# A minibinder against a bacterial IclR-family regulator

The target was a bacterial DNA-binding transcriptional regulator of the IclR family, possibly just one domain of it. Its site combined a leucine-rich helical patch with neighbouring strands and loops, including a stretch bearing aspartates and a histidine.

Target sequence: MDKERAGIQSVEVGFALLDGLTRSRGPLMLKDLAAAAGMSAAKAHRYLVSFQRLGLVVQDARTARYDLGPAALKLGLASLARLDAMKLARERMPALMEAVGHTLALAVWGNRGPTIVHWEESPQAVTANLRLGDVMPLLASATGRCFAAYLPREITATLVQEELQHAARLRRTDLPADAAGVDALLREVRERGCARVVDTLLPGIVAFCAPVFDADGHLALGITTLGSIATFDPAWGGAVEAPLREAAERLSRDLGQADDTAARAPAAAAAR

Starting binder, 65 residues: SYEKFKKELITLFRNALDNAKKMSDEEFEQFEKNIDKLFEKYPEYKYSRDRADKVIRFIEKYRNL

Co-folded model of the target and the binder:
């Protein structure tokens, strides 16, 4: 009988009430909150008195409903401030490099568009005219396609329009020609959960980019891998794409994104 | 960068929450204005505005309890 020596049972039992409020879509009456926590209303009330004293719970005097209080928000804000998506992503790049075998890059959305902020070069020679600080095009790069697919259209629309006009002036046939073509391209990215380009941004280069989402379901960064068409497996679900997408999904979960089955849908649905 | 935007946003929320019970109406309005300015500084993150507004309303509700 050693399992009780490590904890305080009343803290563990009382936490069910906070958990019930966390899962709820709004404030709850005492009876409903107690039921959600699997305890009597009388028992729940005693815990809630303490949580109110601590500021973890508040009760609206008009409705008598309970909700999470300012101390709960402070705990959440402190936790969010300590989560560093880029730091976690960088820490995982060496292991991901071993799994995919090709150069990795991390990108964030900057004032001028998707911006490379970390570069993890493969031991194999990969020659690219890309470096830290470069801003990636939205249609011609896997990174750009990923950001365009998951950010609100009003954020990306001007840059996409400019890229369409530039591609038309250069008579590019490997890029979408109009808004309908862009929509189809970005829809495929959202459906697959990953963007790919083949021989598009740079001759002879294949790239994938997978999105990483934060706890709010917003795009925090993109993980890009690239390599020579001669050695890089371009297949969906293949030796490169699958480990990349799975690593991005795991990182999103560790940043606080919801259930795996809902993880890919909420940000994409919000962006539509 | 998003990390810089996030730190600035959380700092604004934390300061407002810490002072919520002591803030005058003018100070709360200045807090809201500072949030507006932050989103003007980082227009690329305007998609976070709806959630930021929910936090503002939370702080306002708590302030008036």
């Amino acid at each position: 009988m050693d399992k009780e020596r490590a904890g305080i049972q009343s803290v563990e039992v009382g936490f069910a009430l906070l958990d019930g409020l966390t899962r709820s879509r709004g404030p709850l009456m005492l009876k409903d909150l107690a039921a959600a926590a699997g305890m009597s209303a009388a028992k729940a009330h005693r815990y809630l008195v303490s949580f109110q004293r601590l500021g973890l719970v508040v009760q609206d005097a008009r409705t008598a409903r309970y909700d999470l209080g300012p101390a709960a928000l402070k705990l959440g804000l402190a936790s969010l401030a300590r989560l560093d998506a880029m730091k976690l992503a960088r820490e995982r790049m060496p292991a991901l490099m071993e799994a995919v075998g090709h150069t990795l890059a991390l990108a964030v959305w900057g004032n001028r568009g998707p911006t490379i902020v970390h570069w993890e070069e493969s031991p194999q020679a990969v020659t690219a005219n890309l470096r830290l600080g470069d801003v990636m095009p939205l249609l011609a790069s896997a990174t750009g396609r990923c950001f365009a697919a998951y950010l609100p259209r009003e954020i990306t629309a001007t840059l996409v329009q400019e890229e369409l006009q530039h591609a038309a002036r250069l008579r590019r046939t490997d890029l979408p020609a109009d808004a309908a073509g862009v929509d189809a391209l970005l829809r495929e990215v959202r459906e697959r959960g990953c963007a790919r380009v083949v021989d598009t941004l740079l001759p002879g280069i294949v790239a994938f980019c997978a999105p990483v989402f934060d706890a709010d379901g917003h795009l925090a960064l993109g993980i890009t891998t690239l390599g020579s068409i001669a050695t890089f497996d371009p297949a969906w679900g293949g030796a490169v794409e699958a480990p990349l997408r799975e690593a991005a999904e795991r990182l999103s979960r560790d940043l606080g994104q919801a259930d795996d089955t809902a993880a890919r849908a909420p940000a994409a649905a919000a962006a539509r | 960068s998003y990390e810089k935007f996030k730190k600035e946003l959380i700092t604004l929320f934390r300061n407002a929450l810490d002072n919520a019970k002591k803030m005058s109406d003018e100070e709360f309005e200045q807090f809201e204005k500072n949030i507006d300015k932050l989103f003007e500084k980082y227009p690329e993150y305007k998609y976070s505005r709806d959630r930021a507004d929910k936090v503002i309303r939370f702080i306002e509700k708590y302030r008036n309890l």

All structures, and all gains, losses and neutral effects, were computational estimates rather than measurements. Each step changed the reference, meaning the best design so far, which was initially the starting binder.

## The contact helices and the loop before helix 3

In step 1, when Y47E + R51I was introduced, predicted binding declined. In binder helix 3, Tyr47 had rested against target Pro152 and His218, while Arg51 had formed a salt bridge and backbone hydrogen bond with target Asp216. The variant could not be placed confidently. Losing a ring and a positive charge, while adding an acid near an acidic loop, plausibly suited this surface poorly.

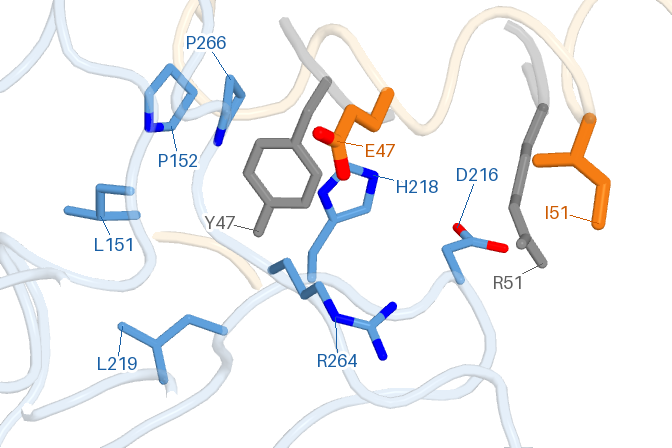
Y47E + R51I near target Pro152, Asp216 and His218, with old side chains gray, new ones orange and target residues blue. These views use one predicted model apiece and draw its polar contacts as dashes; the text follows the consensus of the predictions, so the two can differ.

Step 2 indicated that if K6W + D18Y were introduced, binding would be expected to weaken sharply. In binder helix 1, Lys6 had hydrogen-bonded to the backbone of target Leu80 and Leu83, and Asp18 had paired with target Lys74. No reliable pose emerged, but bulky aromatics would probably struggle to replace those polar links.

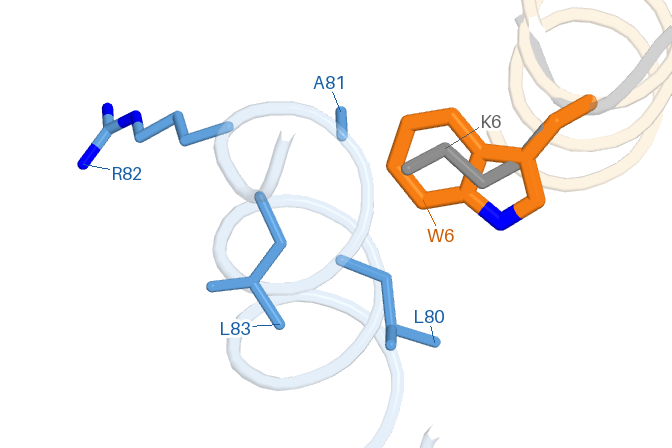
K6W, laid onto the earlier design's pose, near target Leu80, Ala81 and Leu83.

Step 3 concerned E3S + E44Q. It left predicted binding about the same and was not kept. Serine in helix 1 removed a like-charge approach to target Asp84, but also a hydrogen bond to the Ala85 backbone. In the binder loop, Gln44 extended the contact with target Trp109 to Gly110 and Asn111. Binder Tyr47 gained contacts, while Lys46 lost its salt bridge to target Glu154, so gains and losses may have cancelled.

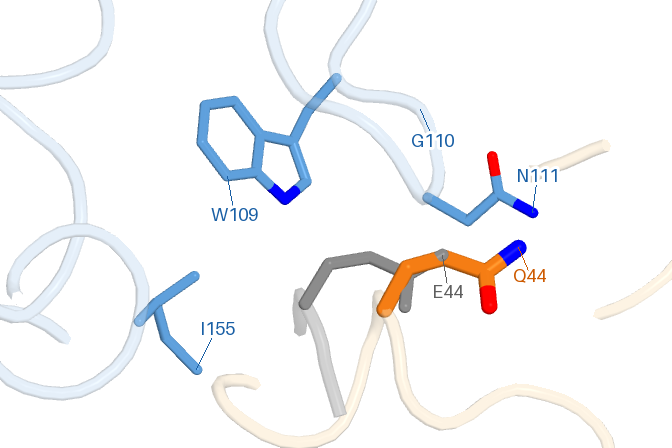
E44Q beside target Trp109, Gly110 and Asn111.

When L17A + E44D was introduced in step 4, modelled binding fell, and the pose was uncertain. Binder Leu17, in helix 1, had packed against target Pro70, Leu73 and Lys74, and Glu44 against target Trp109. Both replacements were shorter and may have failed to reach those surfaces.

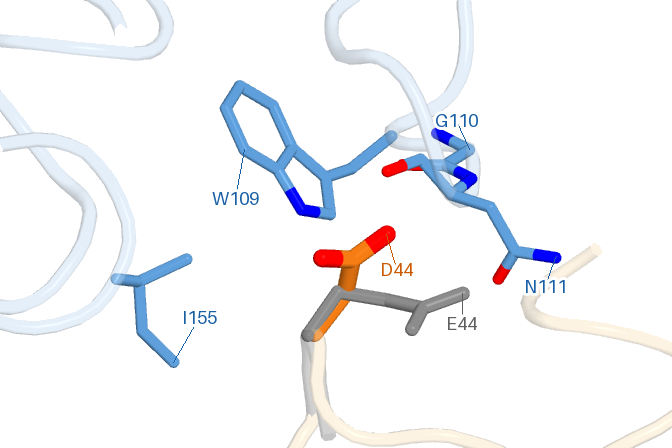
E44D, laid onto the earlier design's pose, near target Trp109, Gly110 and Asn111.

If F13Y + P43L were introduced, as in step 5, binding would be expected to drop steeply. Phe13 in binder helix 1 had lain against target Leu77, and Pro43 in the binder loop had only grazed target Ile155. Without a trustworthy pose the cause stayed open: a hydroxyl might suit the greasy patch poorly, or removing proline might loosen the loop.

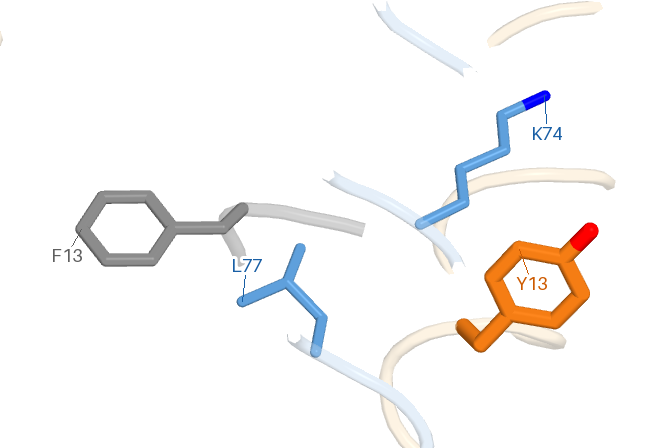
F13Y, laid onto the earlier design's pose, near target Lys74 and Leu77.

## Helix 3 and the target surfaces along it

Step 6 brought E44K + S48R. It helped predicted binding and became the reference. Binder Ser48 had hardly reached target His218, whereas Arg48 packed against it, formed a salt bridge with Asp214 and hydrogen-bonded to the Leu219 backbone. Binder Lys44 only brushed the Trp109 region, and the salt bridges from binder Lys46 and Arg51 disappeared. A long cation reaching the acidic stretch seemed the likelier benefit, though the changes were not separated.

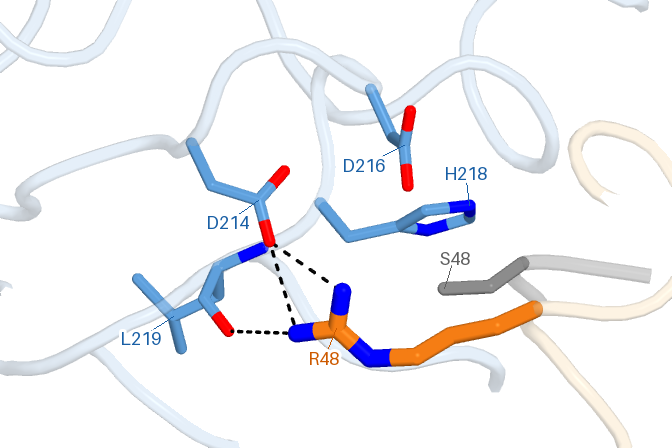
S48R beside target Asp214, Asp216, His218 and Leu219.

When K6Y + R48E entered this reference in step 7, predicted binding declined severely, with no dependable pose. Binder Arg48 had paired with target Asp214, which glutamate would likely repel. Tyrosine also removed the amine through which binder Lys6 had engaged the backbone of target Leu80 and Leu83.

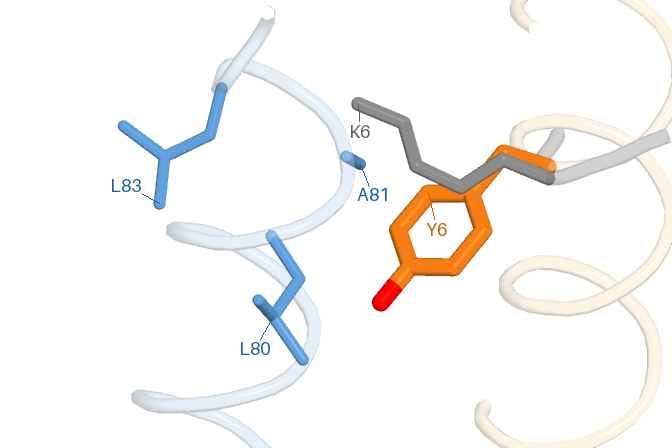
K6Y near target Leu80, Ala81 and Leu83.

Step 8 suggested that if R48L + R51K were introduced, computed binding would be far weaker. The placement was again unresolved. Leucine could reproduce neither the salt bridge nor the hydrogen bond of binder Arg48. Lysine kept the charge of binder Arg51, but perhaps not its fit against target Asp216 and His218.

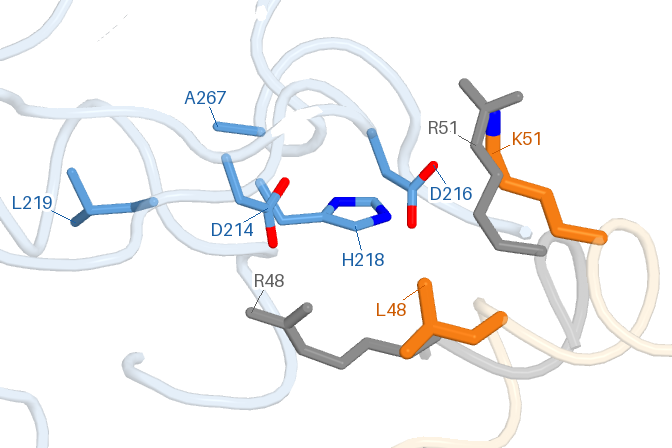
R48L + R51K near target Asp214, Asp216, His218 and Leu219.

Step 9 examined E26K + R48T. It hurt predicted binding. Position 26, in binder helix 2, had no lasting target contact in either form. Thr48 merely skimmed target His218, giving up the links to Asp214 and Leu219. That loss probably mattered most, even though binder Arg51 recovered its salt bridge to target Asp216.

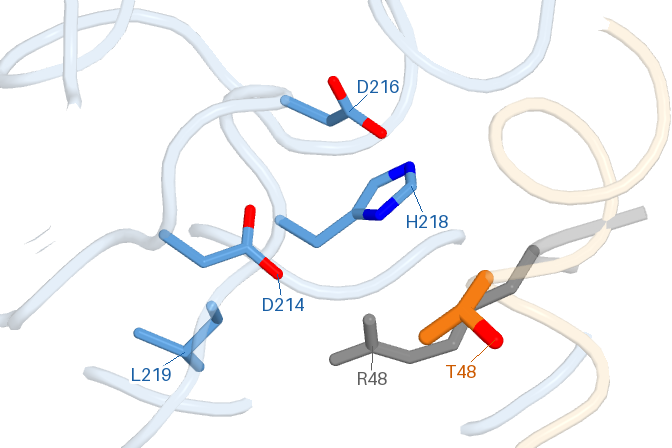
R48T beside target Asp214, His218 and Leu219.

When V55L + Y62P was introduced in step 10, modelled binding fell a long way, and no convincing pose was found. Late in binder helix 3, Val55 had packed against target Leu73, and Tyr62 against target Val58 and Pro70. Proline removed a broad ring and may have disrupted the helix, while leucine may have crowded the patch.

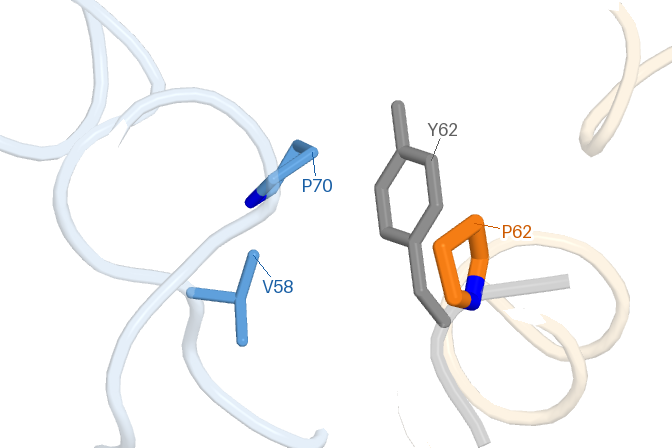
Y62P, laid onto the earlier design's pose, near target Val58 and Pro70.

## Helix 1, the leucine-rich patch and the acidic loop

If E3M + K44Q were introduced, step 11 showed, binding would be expected to improve, and this pair was carried into the reference. Binder Glu3 had sat against the like-charged target Asp84, while neutral Met3 packed against both Leu83 and Asp84. Binder Gln44 touched the Trp109 region as lightly as lysine had, and Arg48 gained a salt bridge to target Asp216. Since Ser3 with Gln44 had brought no gain earlier, methionine's packing may have mattered beyond charge removal, although the reference then was different.

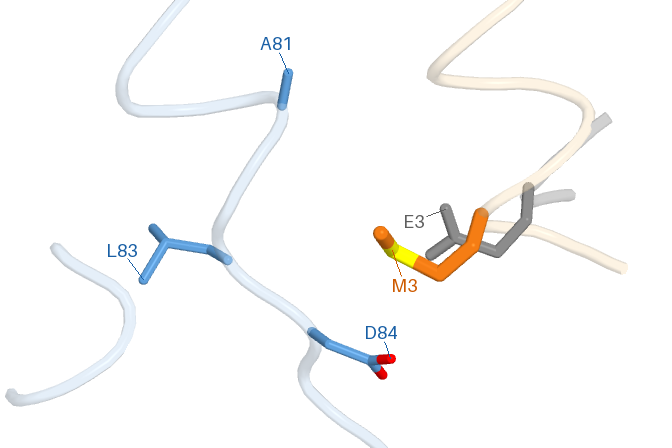
E3M beside target Ala81, Leu83 and Asp84.

Step 12 turned to F13W + L17F. It greatly reduced predicted binding. Binder Trp13 still met target Leu77, and Phe17 added Leu77 to the former leucine's contacts. Binder Lys6 traded its backbone hydrogen bonds for a salt bridge to target Asp214, and Ile10 left target Leu77. Two enlarged rings might have strained the fit, but the contacts did not explain so large a loss.

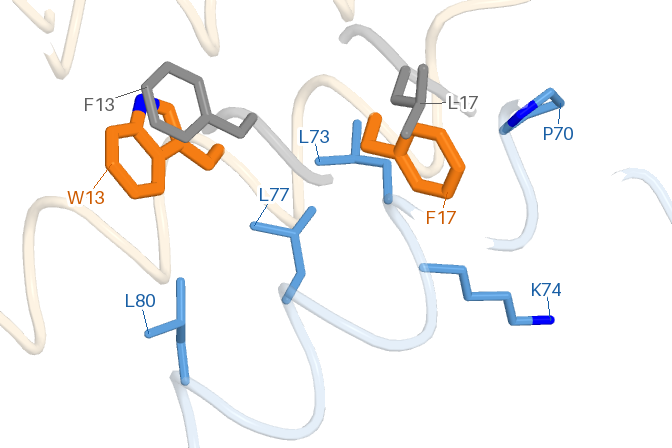
F13W + L17F against target Pro70, Leu73, Lys74 and Leu77.

When R51V + F58L was introduced in step 13, predicted binding held steady, and the reference stayed. Binder Val51 still packed against target Asp216 but lost the backbone hydrogen bond. In helix 3, Phe58 had covered target Leu68, Gly69, Pro70 and Leu73, whereas Leu58 just grazed Leu73. Binder Tyr62 apparently compensated, gaining contact with Gly69 and Leu73 and a hydrogen bond to the Leu68 backbone.

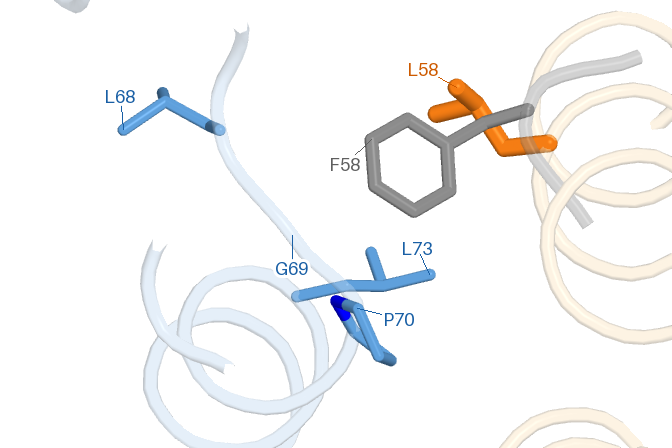
F58L near target Leu68, Gly69, Pro70 and Leu73.

If Y2N + D50E were introduced, as in step 14, modelled binding would weaken markedly. Tyr2 in binder helix 1 had lightly touched target Asp214, and Asp50 in helix 3 had hydrogen-bonded to target His218. Neither replacement held a contact, and binder Arg48 lost its salt bridge to target Asp216. The longer acid may have upset a closely spaced polar network.

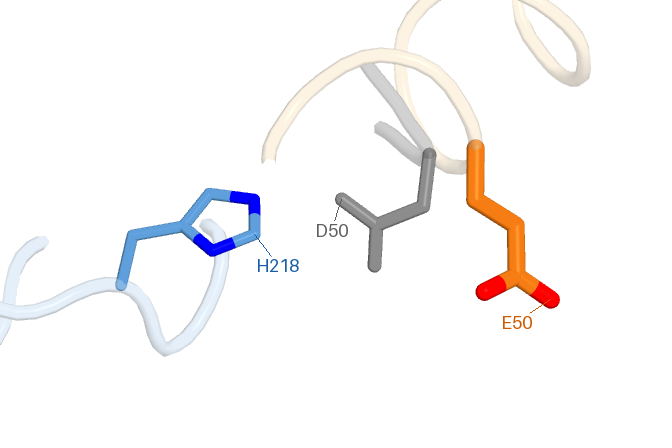
D50E near target His218.

Step 15 tried L17M + F58L. It improved predicted binding and became the reference. Binder Met17 kept target Pro70, Leu73 and Lys74 and also reached Leu77, while Leu58 again made little contact. Binder Tyr2 gained target Ala220, Arg14 replaced Ile10 against target Leu77, and Lys6 switched to target Asp214. These same shifts had accompanied the loss in step 12, so they could not explain the gain alone. Flexible methionine perhaps fitted the patch more comfortably than a rigid ring.

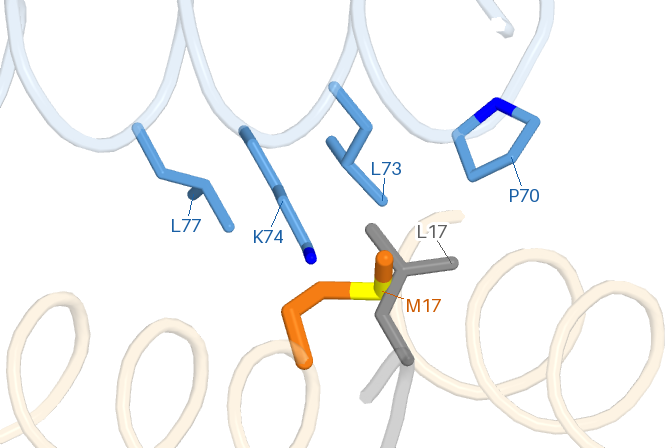
L17M against target Pro70, Leu73, Lys74 and Leu77.

When D50E + R51M was introduced in step 16, computed binding dropped sharply. Binder Glu50 lost the hydrogen bond to target His218 and only brushed Arg272. Binder Met51 stayed against target Asp216 without bonding to its backbone, and Arg14 approached the like-charged target Arg82. Valine at 51 had been tolerated in step 13, so suspicion fell on Glu50, now present in two large losses.

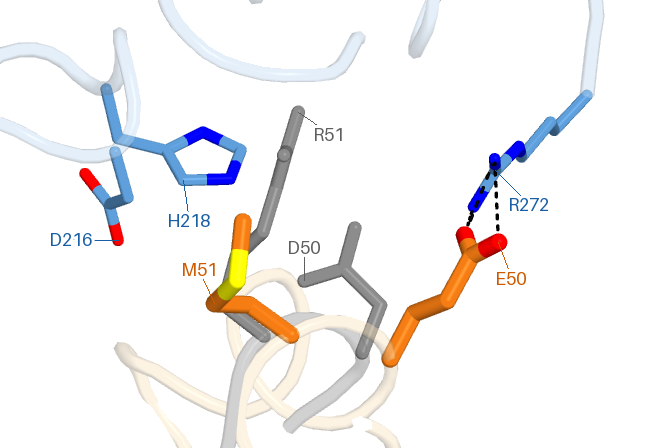
D50E + R51M near target Asp216, His218 and Arg272.

Step 17 indicated that if D18N + L58F were introduced, binding would be expected to weaken greatly. Binder Asn18, like the aspartate before it, scarcely touched target Lys74. Phe58 regained its broad contact, but Tyr62 lost its hydrogen bond to target Leu68, Met17 lost target Leu77, and Tyr2 lost target Ala220. The ring may have displaced its neighbours, though the lost charge opposite Lys74 could also have contributed.

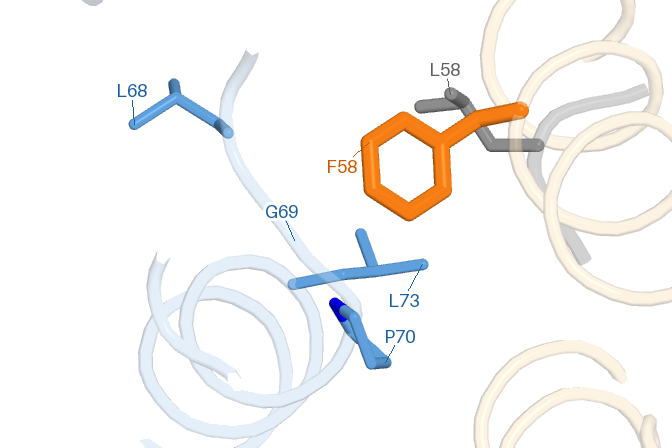
L58F against target Leu68, Gly69, Pro70 and Leu73.

## The whole interface

The best design came from step 15 and carried E3M + L17M + E44Q + S48R + F58L. Its predicted binding was far better than the starting binder's, and its modelled interface was confident.

Final binder: SYMKFKKELITLFRNAMDNAKKMSDEEFEQFEKNIDKLFEKYPQYKYRRDRADKVIRLIEKYRNL

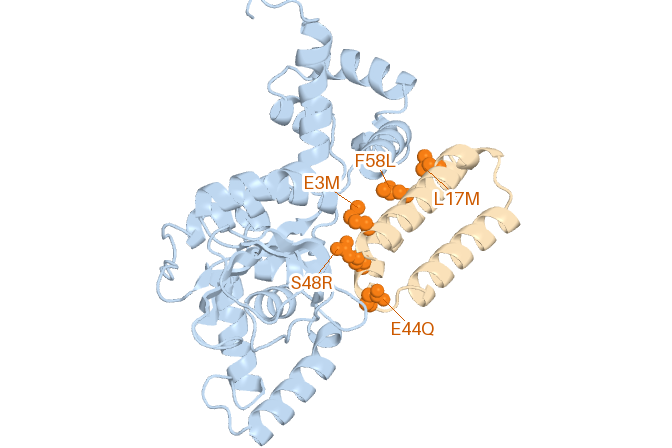
The final complex, with the target pale blue, the binder pale orange and side chains differing from the start as orange spheres.

Although changes always came in pairs, the predictions favored two kinds of chemistry. Over the target's Pro70–Ala81 patch, they favored nonpolar packing from binder Ile10, Phe13 and Met17, supported by Arg14 and by Tyr62 beside a modest leucine at 58. Neutral Met3 suited target Asp84, and Gln44 lay against target Trp109.

At the target's Asp214–Ala220 stretch, they favored a long cation at binder position 48, joined by Lys6 and Tyr2. Short Asp50 hydrogen-bonded to target His218, Tyr47 provided aromatic packing, and Arg51 engaged target Asp216 but appeared more replaceable.

The predictions argued against aromatics at binder position 6, larger rings at 13 and 17, alanine at 17, replacing Arg48, lengthening Asp50 and placing proline at 62.